# Side-chain swaps in a nanobody designed against NPY3

The target was the phototropic-responsive NPH3 family protein NPY3 from *Arabidopsis thaliana*.

Target sequence: DWWVEDLAELSIDLFKRVVSTIRRKGGVLPEVIGEALEVYAAKRIPGFMIQNDDNDDEEDVMEQRSLLETLVSMLPSEKQSVSCGFLIKLLKSSVSFECGEEERKELSRRIGEKLEEANVGDLLIRAPEGGETVYDIDIVETLIDEFVTQTEKRDELDCSDDINDSSKANVAKLIDGYLAEISRIETNLSTTKFITIAEKVSTFPRQSHDGVYRAIDMFLKQHPGITKSEKKSSSKLMDCRKLSPEACAHAVQNERLPLRVVVQILFFEQVR

Starting nanobody, numbered sequentially along the chain: AVQLQASGGGFVQPGGSLRLSCAASGFTFSNYDMGWFRQAPGKEREFVSAISGSGYSTYYADSVKGRFTISRDNSKNTVYLQMNSLRAEDTATYYCAAQWGYESTLYDYQYWGQGTQVTVSS

Predicted starting complex, target first:
Amino acid sequence: DWWVEDLAELSIDLFKRVVSTIRRKGGVLPEVIGEALEVYAAKRIPGFMIQNDDNDDEEDVMEQRSLLETLVSMLPSEKQSVSCGFLIKLLKSSVSFECGEEERKELSRRIGEKLEEANVGDLLIRAPEGGETVYDIDIVETLIDEFVTQTEKRDELDCSDDINDSSKANVAKLIDGYLAEISRIETNLSTTKFITIAEKVSTFPRQSHDGVYRAIDMFLKQHPGITKSEKKSSSKLMDCRKLSPEACAHAVQNERLPLRVVVQILFFEQVR
Amino acid sequence: AVQLQASGGGFVQPGGSLRLSCAASGFTFSNYDMGWFRQAPGKEREFVSAISGSGYSTYYADSVKGRFTISRDNSKNTVYLQMNSLRAEDTATYYCAAQWGYESTLYDYQYWGQGTQVTVSS
Repeated sequence: DWWVEDLAELSIDLFKRVVSTIRRKGGVLPEVIGEALEVYAAKRIPGFMIQNDDNDDEEDVMEQRSLLETLVSMLPSEKQSVSCGFLIKLLKSSVSFECGEEERKELSRRIGEKLEEANVGDLLIRAPEGGETVYDIDIVETLIDEFVTQTEKRDELDCSDDINDSSKANVAKLIDGYLAEISRIETNLSTTKFITIAEKVSTFPRQSHDGVYRAIDMFLKQHPGITKSEKKSSSKLMDCRKLSPEACAHAVQNERLPLRVVVQILFFEQVR
Repeated sequence: AVQLQASGGGFVQPGGSLRLSCAASGFTFSNYDMGWFRQAPGKEREFVSAISGSGYSTYYADSVKGRFTISRDNSKNTVYLQMNSLRAEDTATYYCAAQWGYESTLYDYQYWGQGTQVTVSS
């Protein structure tokens, strides 16, 4: 799609007019329109690909807000037209440039529709300067909530449970990985926040609870000052019966786990 | 059975480049952090680089920062080490290893490959 890079040289007004004309004529797949938007955003929005919050110029912020709102308005409605990663980058930018609430809500809704396509790196969104954490955890909670809300609506209205279970399994894997990474990074991550996020996906299908165990262990390793009650609450997130033999072998030697949990794992290994 | 098959070593002149690969099987690759270690004759094995299961977090020994790049492809169950600006001091057998969780030390790695030889000489 050779014309995509050429369009990224245009002003936003010309870009919008050209893309609108192409869409009106109807000979171009929504995926190609999505590609054009992504290439444009990557070229014209400073720091879009690597999230950069060092914009000091209020006029520049207002210009970028207008540009970003225009790009969001141009998104094709087709689910497959844009990647989840691109939508998340648009959401990051929309917060940074203070786009309207309606635009942020629409982005969150669309991300929720395809959250299973995200990778952990997409969810590592830098928090505003001056916060207690390096990464914004609340925005990730919002995305998970949107996914859960939409899957609950689909369960009520649709008999396609296999598709929902596959999406839920992928999101569970994603969030287990996210919790492991954020626990590794954030010394200020509270036990309450860790558990709140984990519980949103706790009932989702998993081939095993190895990922949940890995996240819990990372949290315990990086937060040694938490209380025995907090260790107990965190450890309840995993079902010891669903640990693989390899995970069990690691866990029974793990001094960070509550003794009761280690005993349960040993018991289940003997009766297997 | 778990297997870690390192390859890509060889002879190279100082300033040259090599890319090591380590193909993994027998475990759920994305659940493991992967590491590269090296051992020169008569010396203790030392940490070179590590990468988290997701691929997002990377770590490097000070002696290789800026010259080596670790990466992984979870769809191919493979971890890579791109080694640029090689020096005689980089001559060693390079081992890949796998562990639960993030660690940059030898003590927590559970699975080890047999290694691949890198020799840097004029």

All structures and binding effects described here were predicted by computation, and none was measured.

## 1. Glutamine 99 to aspartate

The nanobody's Gln99, in CDR3, made no lasting contact with NPY3. Swapping it for aspartate left predicted binding essentially unchanged. Asp99 also lacked a partner, probably explaining why its charge mattered little. The starting nanobody remained the template for further swaps.

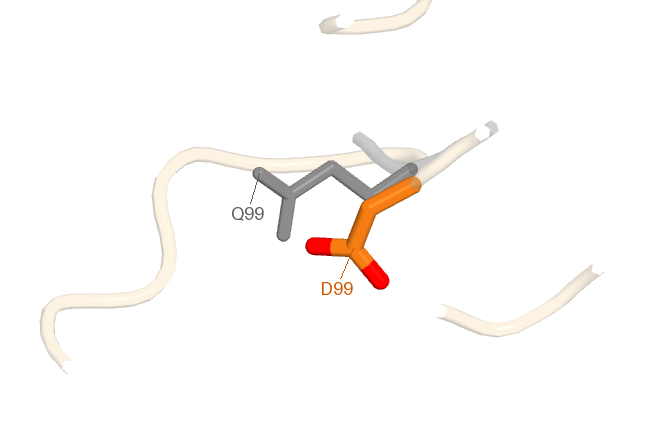
Glutamine 99 to aspartate, with the old side chain gray and the new orange; target residues, blue in other close-ups, were too distant to draw. In every panel, a dashed line is a polar contact in that particular model; the discussion ignores those that don't recur across predictions.

## 2. Serine 57 to tryptophan

Ser57 in CDR2 hydrogen-bonded to the target's Glu181. Tryptophan was predicted to diminish binding sharply and was dropped. No reliable binding geometry emerged; the bulky indole probably could not fit where a small hydroxyl had met the acid.

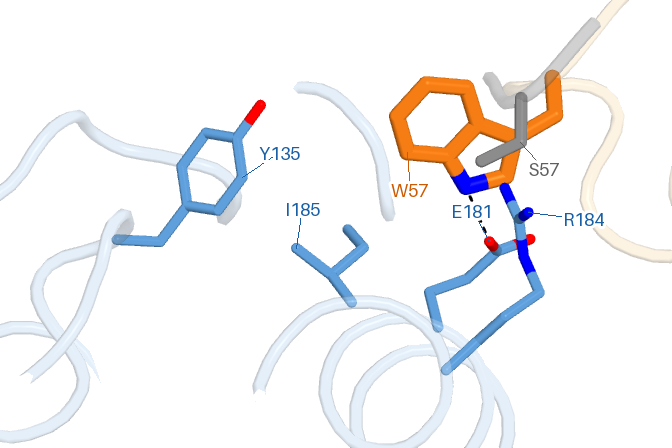
Serine 57 to tryptophan, with target Tyr135, Glu181, Arg184 and Ile185.

## 3. Tryptophan 100 to asparagine

Trp100 in CDR3 lay against the target's Asp210, Tyr213, Arg214, Ala247 and His250. The asparagine design ranked far lower and was discarded. It could not be placed on NPY3 with confidence, suggesting that a short polar amide was no substitute for a broad ring on this helical surface.

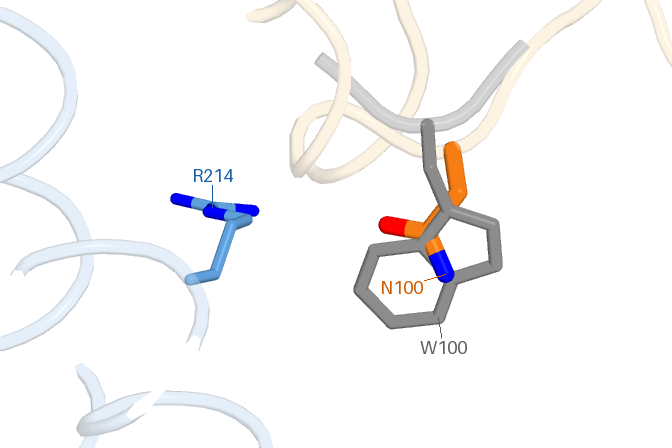
Tryptophan 100 to asparagine, with target Arg214 and the old binder superimposed on the new pose.

## 4. Tryptophan 100 to phenylalanine

The same Trp100, resting on the target patch around Tyr213 and His250, was swapped for phenylalanine. This design was expected to be a stronger binder and became the template. Phe100 kept all of tryptophan's packing partners and added a backbone hydrogen bond to the target's Arg214. The smaller ring may have let the loop settle more closely while still covering the patch.

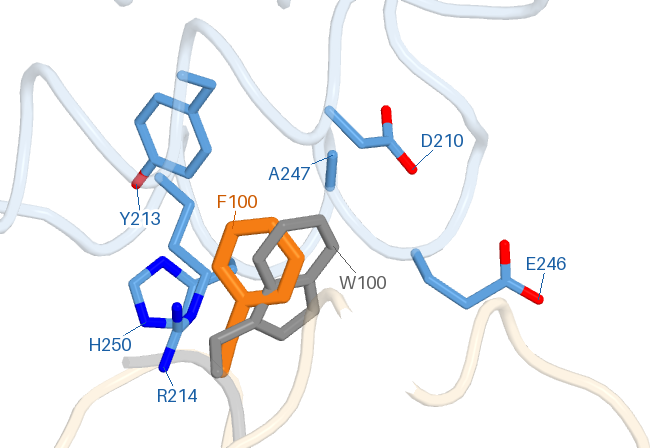
Tryptophan 100 to phenylalanine, with target Asp210, Tyr213, Arg214, Glu246, Ala247 and His250.

## 5. Alanine 1 to glutamine, alanine 6 to glutamate and serine 30 to aspartate

Framework residues Ala1 and Ala6 did not engage NPY3, while Ser30 in CDR1 grazed the target's Lys173. Predicted binding was about the same after these swaps, and the template was retained. Asp30 formed a salt bridge with Lys173, but Gln1 and Glu6 found no partners. Either the bridge added little or the framework swaps offset it.

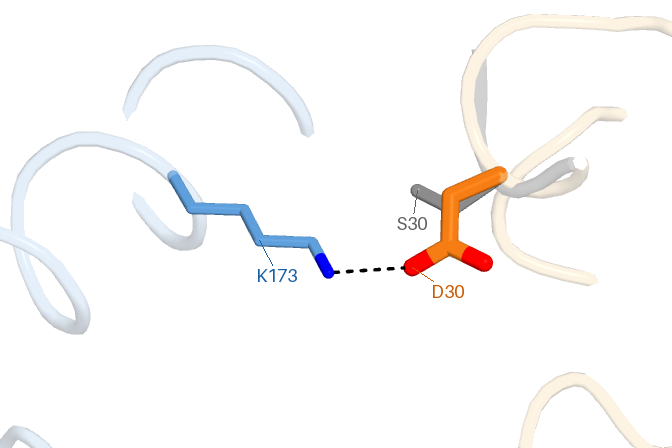
Serine 30 to aspartate, with target Lys173.

## 6. Phenylalanine 100 to tryptophan, tyrosine 102 to glutamate and glutamate 103 to tyrosine

In CDR3, Phe100 covered the target's Tyr213 patch, Tyr102 leaned on target Arg184, Met218 and Lys221, and Glu103 formed a salt bridge with that lysine. Together the swaps greatly reduced predicted binding and were not kept. The modelled complex was too uncertain to assign contacts. Losing the ring at 102 and the charge at 103 may both have hurt, but their effects were not separated.

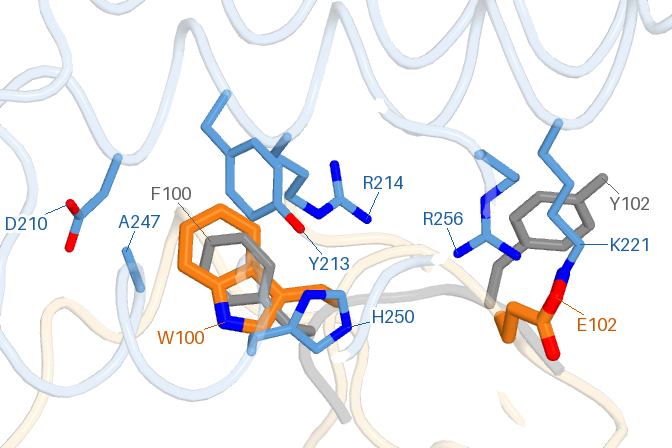
Phenylalanine 100 to tryptophan and tyrosine 102 to glutamate, with target Asp210, Tyr213, Arg214, Lys221, Ala247, His250 and Arg256.

## 7. Phenylalanine 100 to tryptophan and glycine 101 to alanine

The nanobody's Phe100 engaged target Arg214 through both ring and backbone, whereas neighboring Gly101 only brushed it. This design ranked far below the template and was set aside. Ala101 pressed against Arg214, but the backbone hydrogen bonds to that arginine from nanobody positions 31 and 100 disappeared, and Trp100 missed target Asp210. The penalty exceeded the earlier gap between tryptophan and phenylalanine, suggesting that alanine's methyl group also disturbed the loop's fit.

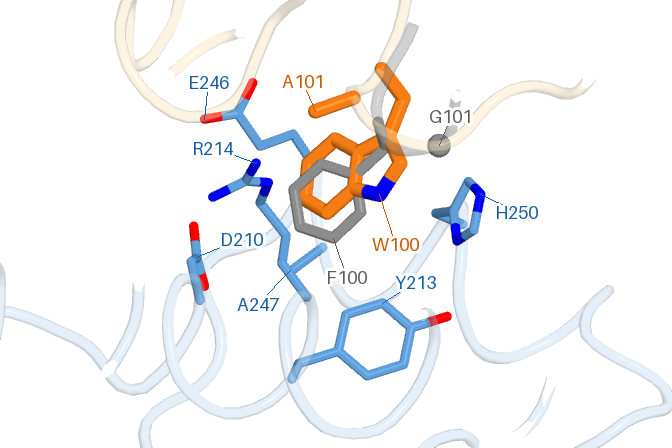
Phenylalanine 100 to tryptophan and glycine 101 to alanine, with target Asp210, Tyr213, Arg214, Glu246, Ala247 and His250.

## 8. Phenylalanine 37 to valine, phenylalanine 47 to valine and glutamine 114 to proline

None of these framework residues consistently touched NPY3. The swaps were predicted to boost binding slightly, and all entered the template. The new side chains likewise stayed off the target, while the nanobody's Ser57 gained packing against target Arg184 and lost a backbone hydrogen bond to Glu181. These shifts did not clearly explain the gain.

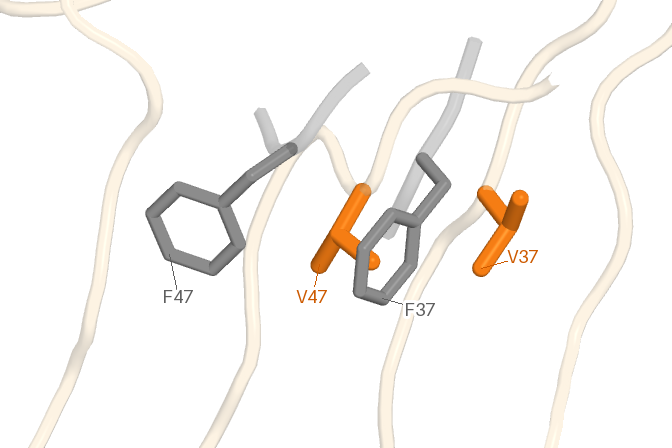
Phenylalanines 37 and 47 to valine, with no target residue near enough to draw.

## 9. Alanine 6 to glutamate

Framework Ala6, which had no target partner, was now swapped alone. The design was expected to be a weaker binder and was not adopted. Glu6 stayed outside the interface, yet the nanobody's Tyr56 and Ser57 lost packing against target Glu181 and Arg184, respectively, while its Tyr102 gained contacts. The effect was presumably indirect.

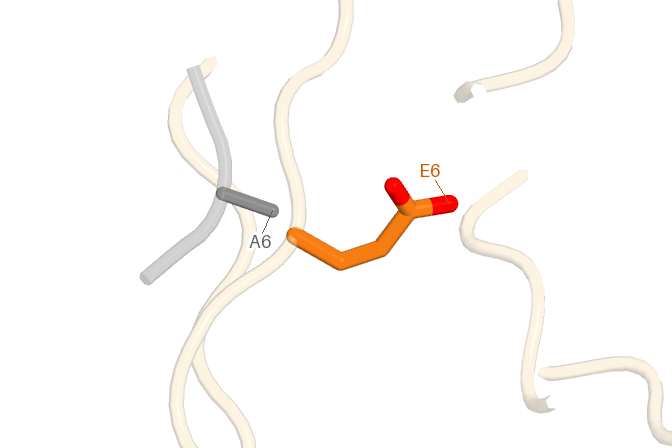
Alanine 6 to glutamate, with no target residue within drawing range.

## 10. Serine 30 to aspartate and tryptophan 112 to arginine

In this template, Ser30 hydrogen-bonded to the target's Lys173, and framework Trp112 made no persistent contact. Predicted binding was reduced, so the template stood. Asp30 again paired with Lys173 and Arg112 found no partner, while the nanobody's Asp33 lost its salt bridge to target Arg184. Replacing the large aromatic at the base of CDR3 may have shifted the loops, although that swap was never tested alone.

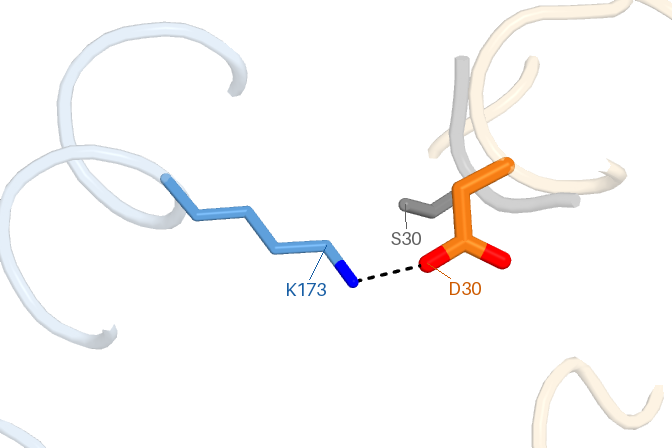
Serine 30 to aspartate, beside target Lys173.

## 11. Asparagine 31 to lysine

Asn31 in CDR1 made a backbone hydrogen bond to the target's Arg214. Lysine was predicted to diminish binding severely and was rejected. No dependable arrangement of the complex was found. Although the original bond used the backbone, a long cationic side chain may have crowded or repelled Arg214.

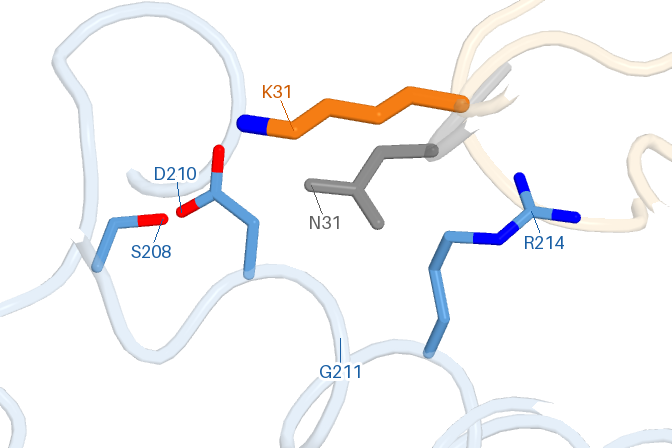
Asparagine 31 to lysine, with target Ser208, Asp210, Gly211 and Arg214.

## 12. Serine 30 to aspartate and valine 79 to leucine

The nanobody's Ser30, hydrogen-bonded to target Lys173, was swapped together with Val79, a framework residue outside the interface. Predicted binding improved, and this design became the template. Asp30 formed its salt bridge with Lys173, Leu79 remained off the target, and the nanobody's Tyr102 gained a hydrogen bond to the backbone of target Arg214. The same bridge had appeared in designs 5 and 10 without a net gain, so the benefit may have depended on the accompanying framework residues. Neither swap could be credited alone.

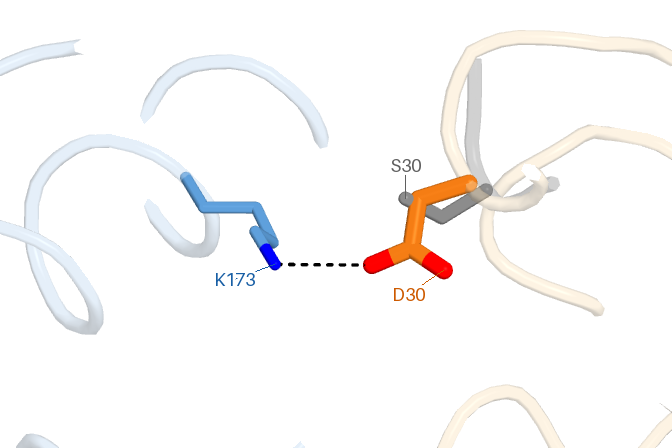
Serine 30 to aspartate, shown with the target's Lys173.

## 13. Tyrosine 102 to phenylalanine

Tyr102 in CDR3 rested against target Arg214, Asp217 and Met218 and hydrogen-bonded to the Arg214 backbone. The phenylalanine design ranked lower and was not carried forward. Phe102 preserved the packing and also reached target Ala180, but the hydrogen bond was gone. The hydroxyl therefore seemed to contribute more than the added nonpolar contact.

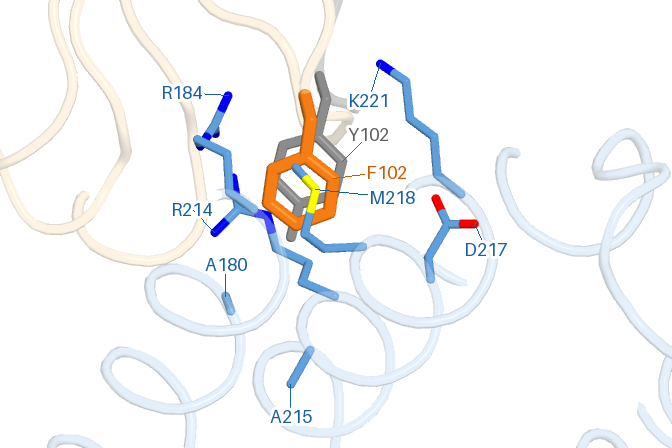
Tyrosine 102 to phenylalanine, with target Ala180, Arg184, Arg214, Ala215, Asp217, Met218 and Lys221.

## 14. Aspartate 33 to glutamate

Asp33 in CDR1 formed a salt bridge with the target's Arg214. Lengthening it to glutamate left predicted binding roughly unchanged, and the template was kept. Glu33 paired with target Arg184 instead, apparently an even trade between arginines.

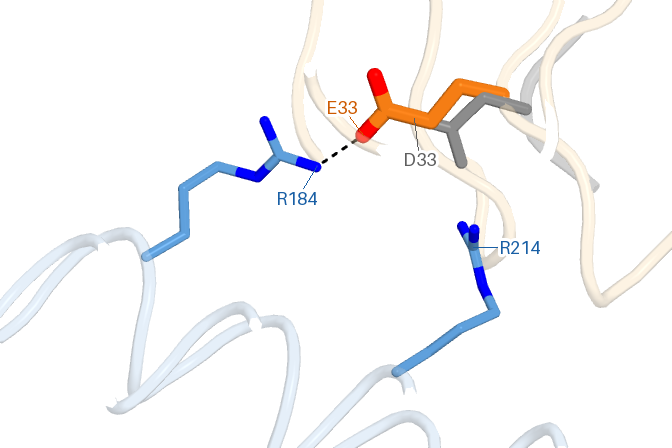
Aspartate 33 to glutamate, with target Arg184 and Arg214.

## Final design and the preferences of NPY3

Design 12 ranked highest and was expected to be a far stronger binder than the starting nanobody. It carried Asp30, Val37, Val47, Leu79, Phe100 and Pro114, and its interface was modelled with confidence.

Final sequence: AVQLQASGGGFVQPGGSLRLSCAASGFTFDNYDMGWVRQAPGKEREVVSAISGSGYSTYYADSVKGRFTISRDNSKNTLYLQMNSLRAEDTATYYCAAQFGYESTLYDYQYWGPGTQVTVSS

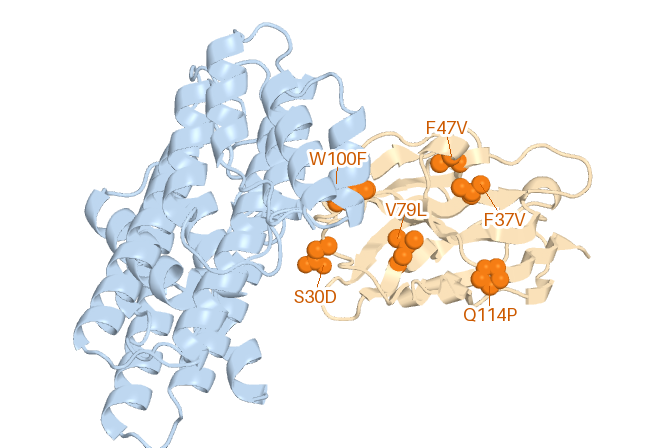
The final complex, with NPY3 pale blue, the nanobody pale orange and side chains differing from the start as orange spheres.

The predictions favored a binder organized around the target's Arg214. In CDR3, this meant an aromatic ring at 100, preferably phenylalanine, probably glycine at 101, and tyrosine at 102 for both packing and hydrogen bonding. In CDR1, they favored keeping Asn31, accepted either acid at 33 opposite the target's arginines, and accommodated Asp30 beside target Lys173, although its separate value was unresolved. In CDR2, the small hydroxyl-bearing Ser52, Ser54 and Ser57 surrounded target Glu181, while Tyr56 lay against target Gly121 and Leu124 and hydrogen-bonded to Tyr135.

The predictions disfavored a bulky ring at nanobody position 57, lysine at 31, a small polar residue at 100 and loss of the hydroxyl at 102. They also argued against assuming that framework swaps were harmless, since glutamate at 6 reduced predicted binding without touching NPY3.